# A nanobody interface with UDP-glucose 6-dehydrogenase

The target is UDP-glucose 6-dehydrogenase from Bacteroidota.

Target sequence: MEATENVNISQKVILVSEIEKYFEGNLEGKTIAMWGLAFKANTDDIREASSLDNINLLLQKGAKIVAYDLIAEENVRKLLGDKISYAKTMYDALEKADALFIATEWPEFKNPNFEMMAKKMNNKAIFDGRNMYPLEVPEQNGFYYKSIGRKTIQ

Starting nanobody: EVQLVESGGGLVQAGGSLRLSCAASGFLSNIIITYWYRQAPGKEREWVAAISSRGRTVYADSVKGRFTISRDNSKNTVYLQMNSLKPEDTAVYYCNVVNLINLLNEDEYWGQGTQVTVSS

Predicted starting complex, target first:
């Protein structure tokens, strides 16, 4: 039971470690765009690590965060204030971002304009905690794509 | 308890317009978002537009420029103004409300849907 719980905890934050690996162990000064700030509503299920857990870990590692969430922004702003930045649109969040982290599966994230994303971002890199896309979609658009439990697209 | 009722569907010629309404009754918190979805026969349900309680709007690319979502707080009603309708807009349109109780909990409500049919 405890070993299963530890694996689930590690899987929930594994994308932060994958972001860190992508930048060769150095997140200082990197800007991470974040799509989604809401939590899954289940306090007994640690597989559902909150967006706040991922944010705090990224900040501890020296990253800057620019987040977009149409619904949850106001509540997160009350908790985090100016510790992170908040974008008005999902694409404004990507402006000069070094990577994108997808934390909540809001419907507007399902079919994004990958050409626009590539134009705005410093790197074409997506770390997808919600498995929003079939693997071939970011691949065909030239994105590095790391998701949960599936092969990495280089 | 929250109930959602869609109305305004019907048969319209291509190029025409319809306005859908989603009327909510019951208690909602201060933080809500209303979505419109649609589902054509044999297709997956797809998101169309959203409006937050603070009036922020966002649209799927397939309807941007043709559809406008709006809110009348005095009537607790959200509208979808659909202009320049095409046969591919034919679907059952559903209203969906997501209410964040806090960052860990959310309530979700669906209406029964209203049929929109666009003839060529």
């Amino acid at each position: 039971m405890e070993a299963t719980e530890n694996v689930n905890i590690s899987q929930k934050v594994i994308l932060v470690s994958e972001i860190e690996k992508y930048f060769e162990g150095n997140l200082e000064g990197k800007t991470i765009a974040m799509w989604g700030l809401a939590f899954k509503a289940n306090t007994d299920d640690i597989r559902e690590a909150s967006s706040l857990d991922n944010i705090n870990l990224l900040l501890q590692k020296g990253a800057k965060i620019v987040a977009y969430d149409l619904i949850a922004e106001e509540n997160v702003r009350k908790l985090l204030g100016d510790k992170i930045s908040y974008a008005k649109t999902m694409y404004d969040a990507l402006e000069k971002a070094d990577a994108l982290f997808i934390a909540t599966e809001w419907p507007e994230f399902k079919n994004p304009n990958f050409e626009m994303m590539a134009k705005k971002m410093n790197n074409k890199a997506i770390f997808d905690g919600r498995n929003m896309y079939p693997l071939e979609v970011p691949e065909q658009n030239g994105f590095y794509y790391k998701s949960i439990g599936r092969k990495t697209i280089q | 308890e929250v109930q959602l009722v869609e109305s305004g569907g019907g048969l319209v010629q291509a190029g025409g317009s319809l306005r859908l309404s989603c009327a909510a009754s019951g208690f909602l918190s201060n933080i809500i978002i209303t979505y419109w979805y649609r589902q054509a026969p044999g297709k997956e349900r797809e998101w169309v537009a959203a409006i937050s309680s603070r009036g922020r709007t966002v649209y799927a690319d397939s309807v941007k420029g043709r559809f406008t979502i709006s809110r009348d707080n005095s009537k607790n009603t959200v509208y979808l103004q659909m202009n320049s309708l095409k046969p591919e807009d034919t679907a059952v349109y559903y209203c969906n409300v997501v209410n964040l109780i806090n960052l860990l909990n959310e309530d979700e409500y669906w209406g029964q849907g209203t049929q929109v049919t666009v003839s060529s």

Every structure and binding outcome described here is computed rather than measured.

## The CDR2 contacts

The first step is Arg56Glu + Val58Ile in the binder's CDR2 (numbering runs sequentially along each chain). Arg56 rests against target Leu70, forms a salt bridge with Glu73 and hydrogen-bonds to the Lys88 backbone, while Val58 touches target Glu108. Next to the starting design, the variant is predicted to bind better, and it becomes the parent, the design on which further changes are made. Glu56 only grazes target Leu70, but Ile58 spans both Leu70 and Glu108. Binder Tyr35 gains a hydrogen bond to target Glu108, while binder Arg54 loses its salt bridge to target Glu74. Added packing may outweigh the lost charge pairs, though neither change can be credited alone.

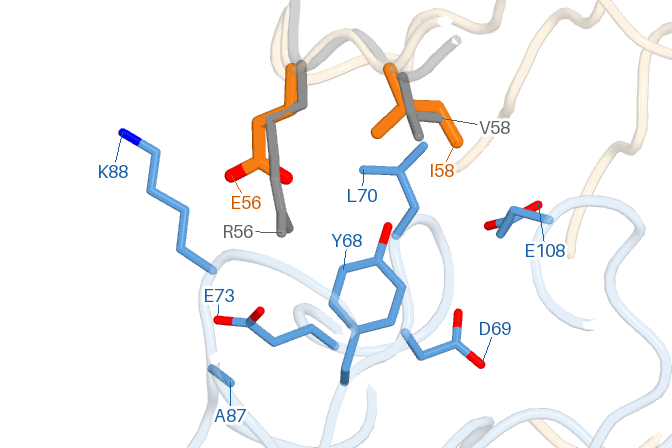
Arg56Glu + Val58Ile near target Leu70, Glu73, Lys88 and Glu108, with old side chains in gray, new ones in orange and target residues in blue. Throughout, dashed lines are the polar contacts of just the one model drawn; the description keeps to bonds found in a majority of the models.

Glu56Asp shortens the acidic side chain that grazes target Leu70. In a word, the predicted effect is neutral, and the parent stays. Asp56 makes fuller contact with Leu70, which apparently adds little.

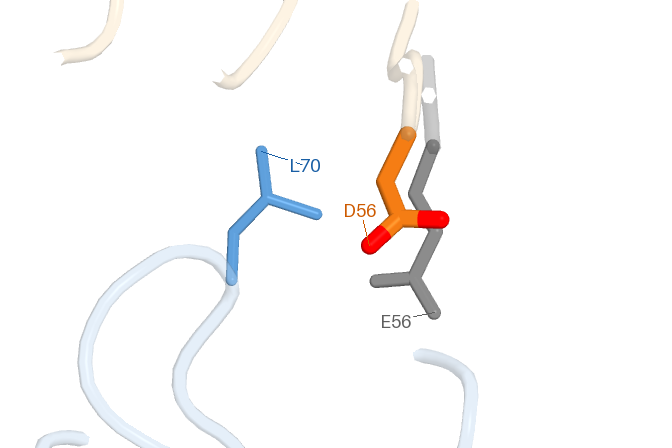
Glu56Asp beside target Leu70.

Ile58Leu moves the branch point of the side chain lying across target Leu70 and Glu108. The modelled grip is far looser than before, so Ile58 is kept. Leu58 still touches Glu108 but leaves Leu70. Since the two residues are isomers, shape probably matters here beyond hydrophobicity alone.

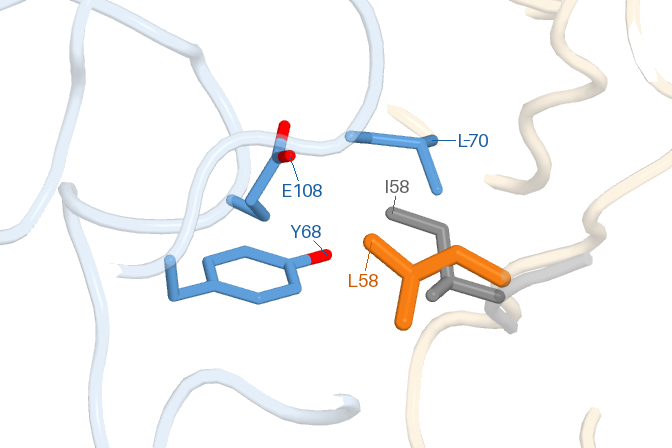
Ile58Leu with target Tyr68, Leu70 and Glu108.

## CDR3 and the target's Phe39 loop

Glu106Tyr replaces a CDR3 residue that lies against target Lys40 and forms a salt bridge with it. Compared with the parent, the variant is predicted to bind better, and it is carried forward. Tyr106 contacts target Ala38, Phe39, Lys40 and Trp106, and its backbone hydrogen-bonds to those of Phe39 and Ala41. Binder Leu103 exchanges its backbone bond to target Phe39 for one to Asn75. An aromatic ring plausibly suits this largely nonpolar patch better than a carboxylate does.

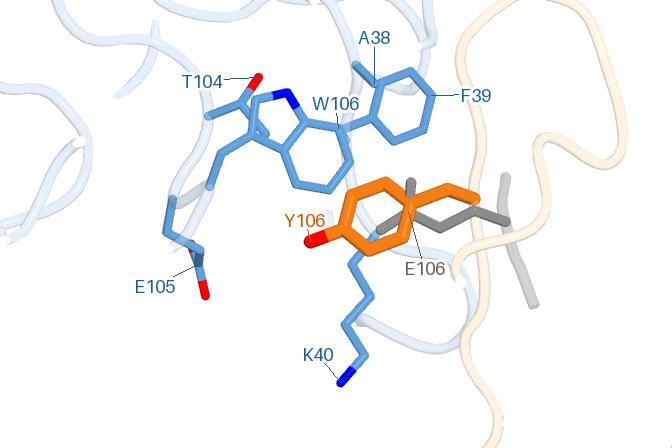
Glu106Tyr among target Ala38, Phe39, Lys40 and Trp106.

Tyr106Phe removes the hydroxyl from the ring occupying that patch. The computed verdict is far worse, and tyrosine stays. Phe106 keeps the same partners and backbone bonds, so its own contacts do not explain the result. Elsewhere, binder Ile31 and Val98 leave target Ile71 as binder Ile32 meets it, which may reflect a less favorable seating.

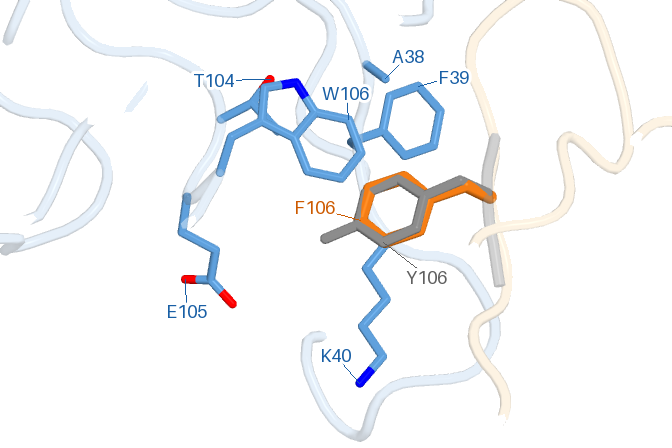
Tyr106Phe with target Phe39, Lys40, Thr104, Glu105 and Trp106.

The next step is Ile101Leu + Leu104Ile. Binder Ile101 only brushes target Ala41, whereas binder Leu104 touches target Phe39, Leu52 and Val76 and pairs with the Phe39 backbone. The predicted grip is tighter than before, and both changes enter the parent. Leu101 remains marginal, Ile104 keeps the backbone bond and the Leu52 contact, and binder Leu103 now reaches target Leu52 as well. The loop may fit more snugly, but the effects of the two changes cannot be separated.

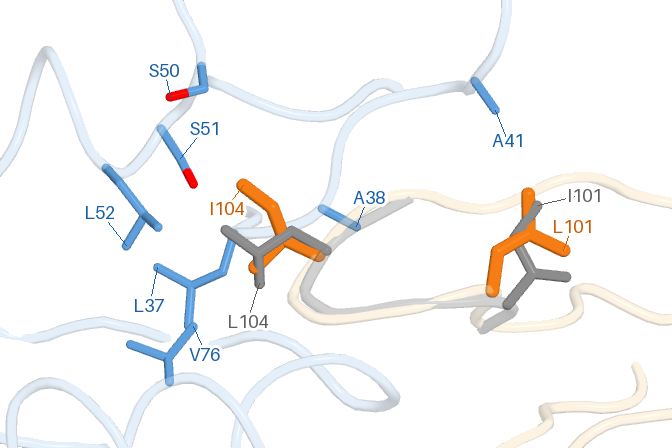
Ile101Leu + Leu104Ile near target Ala41, Leu52 and Val76.

## CDR1 and the neighboring loops

Ile33Leu alters a CDR1 residue that sits against target Leu70 and Ile71. Beside the parent, this variant is expected to bind better, and it takes the parent's place. Leu33 has the same partners, so the contacts offer no explanation, although a subtly better fit is possible.

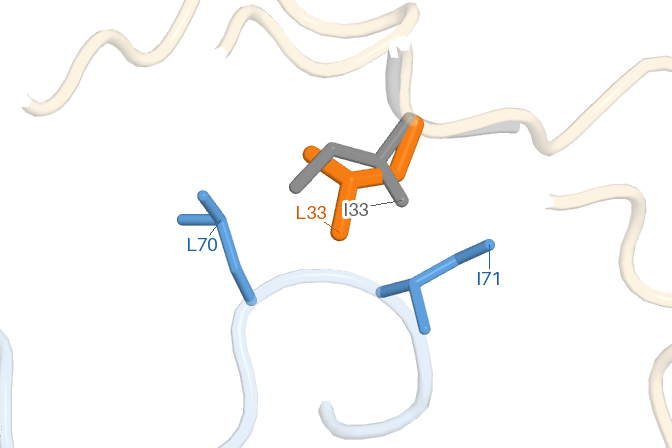
Ile33Leu beside target Leu70 and Ile71.

Ile58Leu + Ile104Glu alters both the CDR2 contact with target Leu70 and Glu108 and the CDR3 contact with target Phe39 and Leu52. Put briefly, the prediction is far worse, and neither change is kept. Leu58 again loses Leu70. Glu104 retains its contacts and adds hydrogen bonds to target Ser50 and the backbones of Ser51 and Leu52, while binder Leu103 loses its bond to target Asn75. Burying a charge may be costly, but Ile58Leu is already very damaging alone, so the glutamate's share is unknown.

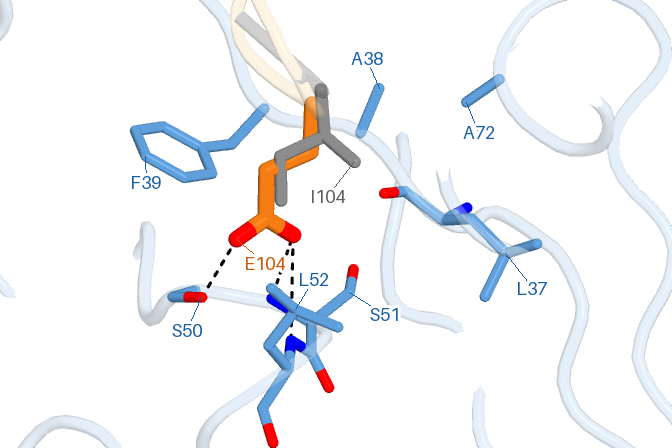
Ile104Glu with target Phe39, Ser50, Ser51 and Leu52.

Tyr35Glu puts an acid in place of the CDR1 ring that covers target Pro107 and Glu108 and hydrogen-bonds to the latter. The computed hold is much weaker than before, and the parent stands. Glu35 touches only Pro107, the pose shifts, and binder Ile31 and Leu33 come away from target Ile71. Loss of the ring and its hydrogen bond is a likely cause, perhaps compounded by repulsion from target Glu108.

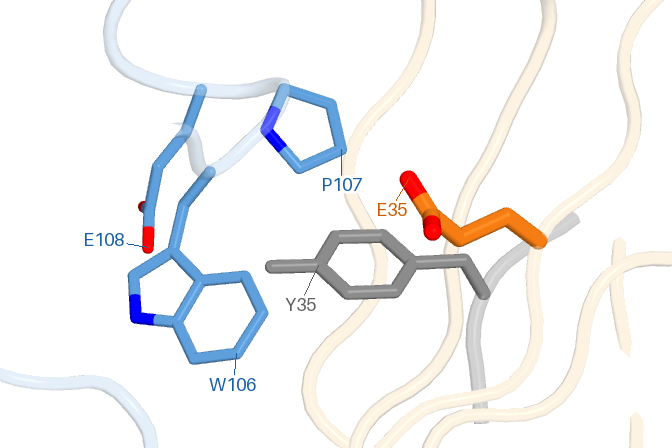
Tyr35Glu near target Trp106, Pro107 and Glu108.

Tyr35Arg + Ile104Trp replaces the same tyrosine with a base and enlarges the residue facing target Phe39 and Leu52. Relative to the parent, predicted binding is far worse, and the pair is dropped. The binder cannot be placed reliably on the target, so no new contacts can be read. The missing tyrosine, crowding by tryptophan, or both could be responsible.

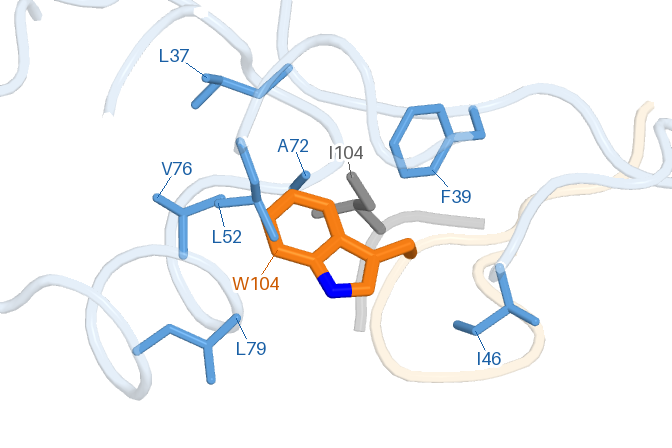
Ile104Trp with target Phe39, Leu52, Val76 and Leu79.

Asn105Ile introduces a hydrophobic side chain at a CDR3 position that only skims target Phe39 and Ala41. In short, the modelled outcome is far worse, and Asn105 remains. Ile105 settles against target Ala41, but binder Ile31, Val98 and Leu100 all lose target Ile71, even as binder Ile32 gains it. The asparagine may support a loop conformation on which other contacts depend.

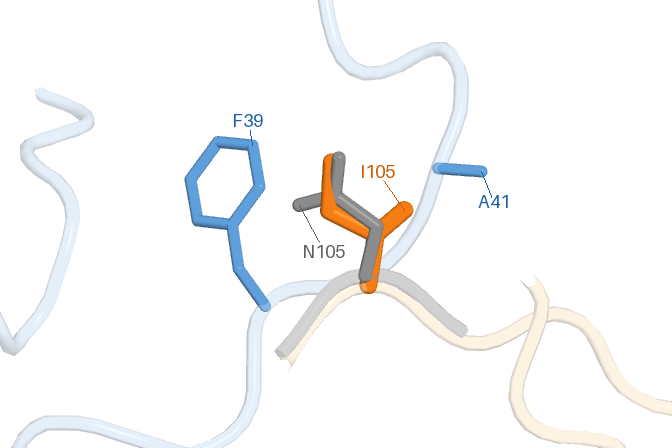
Asn105Ile beside target Phe39 and Ala41.

Tyr35Val substitutes a small nonpolar residue for the ring over target Pro107 and Glu108. The expected grip is far looser, so Tyr35 is retained. Val35 reaches only Pro107, while binder Tyr37 loses that proline and binder Leu33 loses target Leu70. Because valine is uncharged, the simplest reading of both single changes here is that the tyrosine's reach and hydrogen bond are missed.

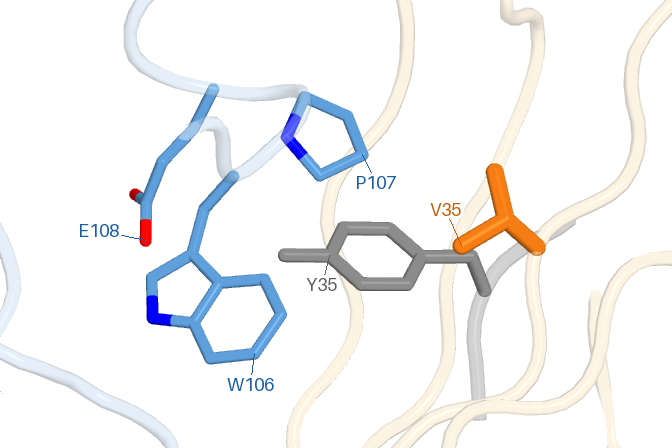
Tyr35Val near target Trp106, Pro107 and Glu108.

## Target Leu70, Ile71 and the Phe39 loop

Ile58Ala + Tyr106Glu trims the side chain spanning target Leu70 and Glu108, and restores glutamate where the ring meets target Ala38, Phe39, Lys40 and Trp106. Against the parent, the variant is predicted to bind far worse and is set aside. Ala58 scarcely reaches the target, Glu106 keeps only target Lys40, and binder Tyr35 loses target Glu108. Both changes remove packing, so both probably contribute.

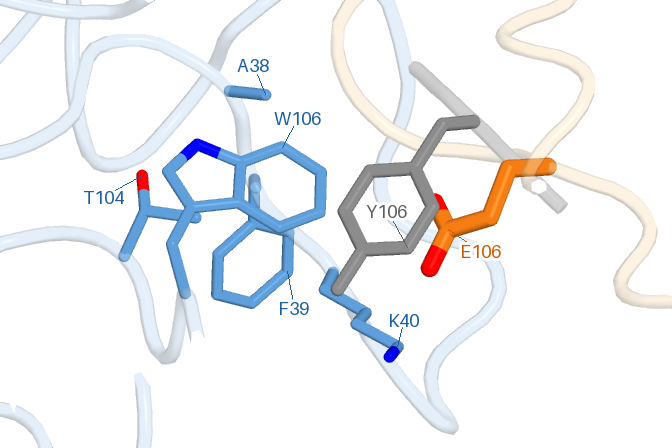
Tyr106Glu among target Ala38, Phe39, Lys40 and Trp106.

Glu56Thr removes the charge from a residue that, in the current parent, leans on target Leu70. The prediction is best summed up as neutral, and Glu56 stays. Thr56 keeps the contact, and binder Arg54 regains its salt bridge with target Glu74. As with aspartate, the position appears tolerant, and the added charge pair brings no evident net gain.

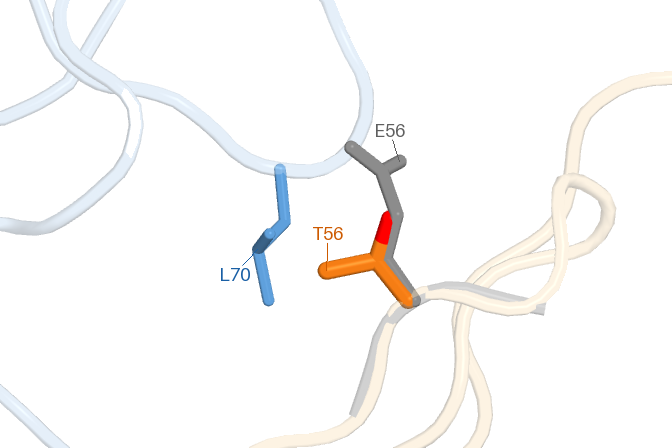
Glu56Thr beside target Leu70.

Leu33Phe + Tyr106Ser enlarges the residue on target Leu70 and Ile71 and shrinks the one against the target's Phe39 loop and Trp106. The modelled hold is far weaker, and the parent is unchanged. No dependable binding geometry emerges. Phenylalanine may crowd its site and serine may leave a gap, but neither is tested alone.

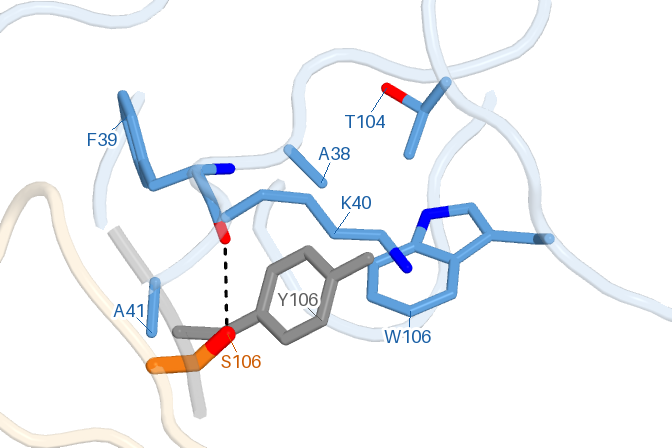
Tyr106Ser with target Ala38, Phe39, Lys40, Ala41 and Trp106.

Ile32Leu reshapes a CDR1 residue in glancing contact with target Ile71. The variant and the parent are predicted to bind about equally well, so Ile32 is kept. Leu32 is just as peripheral, which probably explains the indifference.

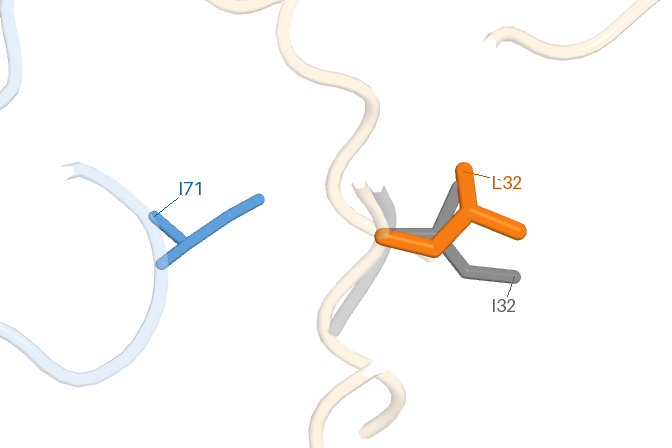
Ile32Leu beside target Ile71.

## The interface as a whole

The best design carries Ile33Leu + Arg56Glu + Val58Ile + Ile101Leu + Leu104Ile + Glu106Tyr. It is predicted to bind far better than the starting nanobody, and its interface is modelled with confidence.

Final sequence: EVQLVESGGGLVQAGGSLRLSCAASGFLSNIILTYWYRQAPGKEREWVAAISSRGETIYADSVKGRFTISRDNSKNTVYLQMNSLKPEDTAVYYCNVVNLLNLINYDEYWGQGTQVTVSS

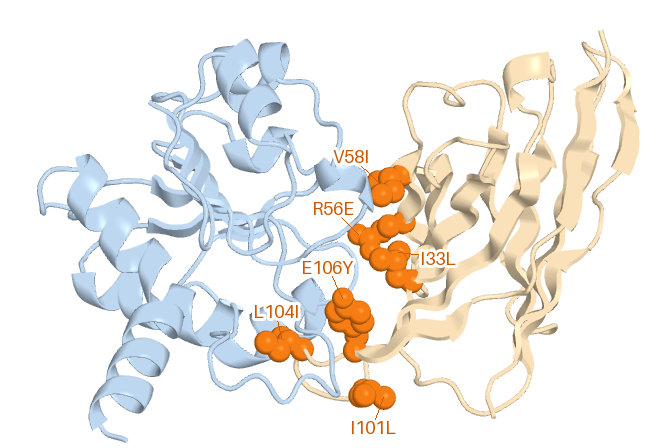
The whole final complex, with the target in pale blue, the binder in pale orange and side chains that differ from the start as orange spheres.

The predictions favor a largely hydrophobic binding surface built around two tyrosines. Binder Tyr35 covers target Pro107 and hydrogen-bonds to target Glu108, with framework Tyr37 and Trp47 meeting the same helix. Binder Tyr106 lies against the target's Phe39 loop and Trp106, where even phenylalanine is a poor substitute. Nearby, the binder's own Glu108 forms a salt bridge with target Lys40.

Around target Leu70 and Ile71, the models prefer aliphatic side chains of particular shapes: leucine at binder position 33 and isoleucine at 58, accompanied by Ile31, Val98 and Leu100. In CDR3, they favor keeping Leu103 and Ile104 against target Leu52, with their backbone hydrogen bonds intact, and retaining Asn105 despite its slight contact. Binder position 56 accepts glutamate, aspartate or threonine, and position 32 either isoleucine or leucine.

The predictions argue against replacing either key tyrosine, or placing leucine at 58 or isoleucine at 105. Alanine at 58, phenylalanine at 33 and glutamate or tryptophan at 104 are also suspect, although each appears only alongside another change.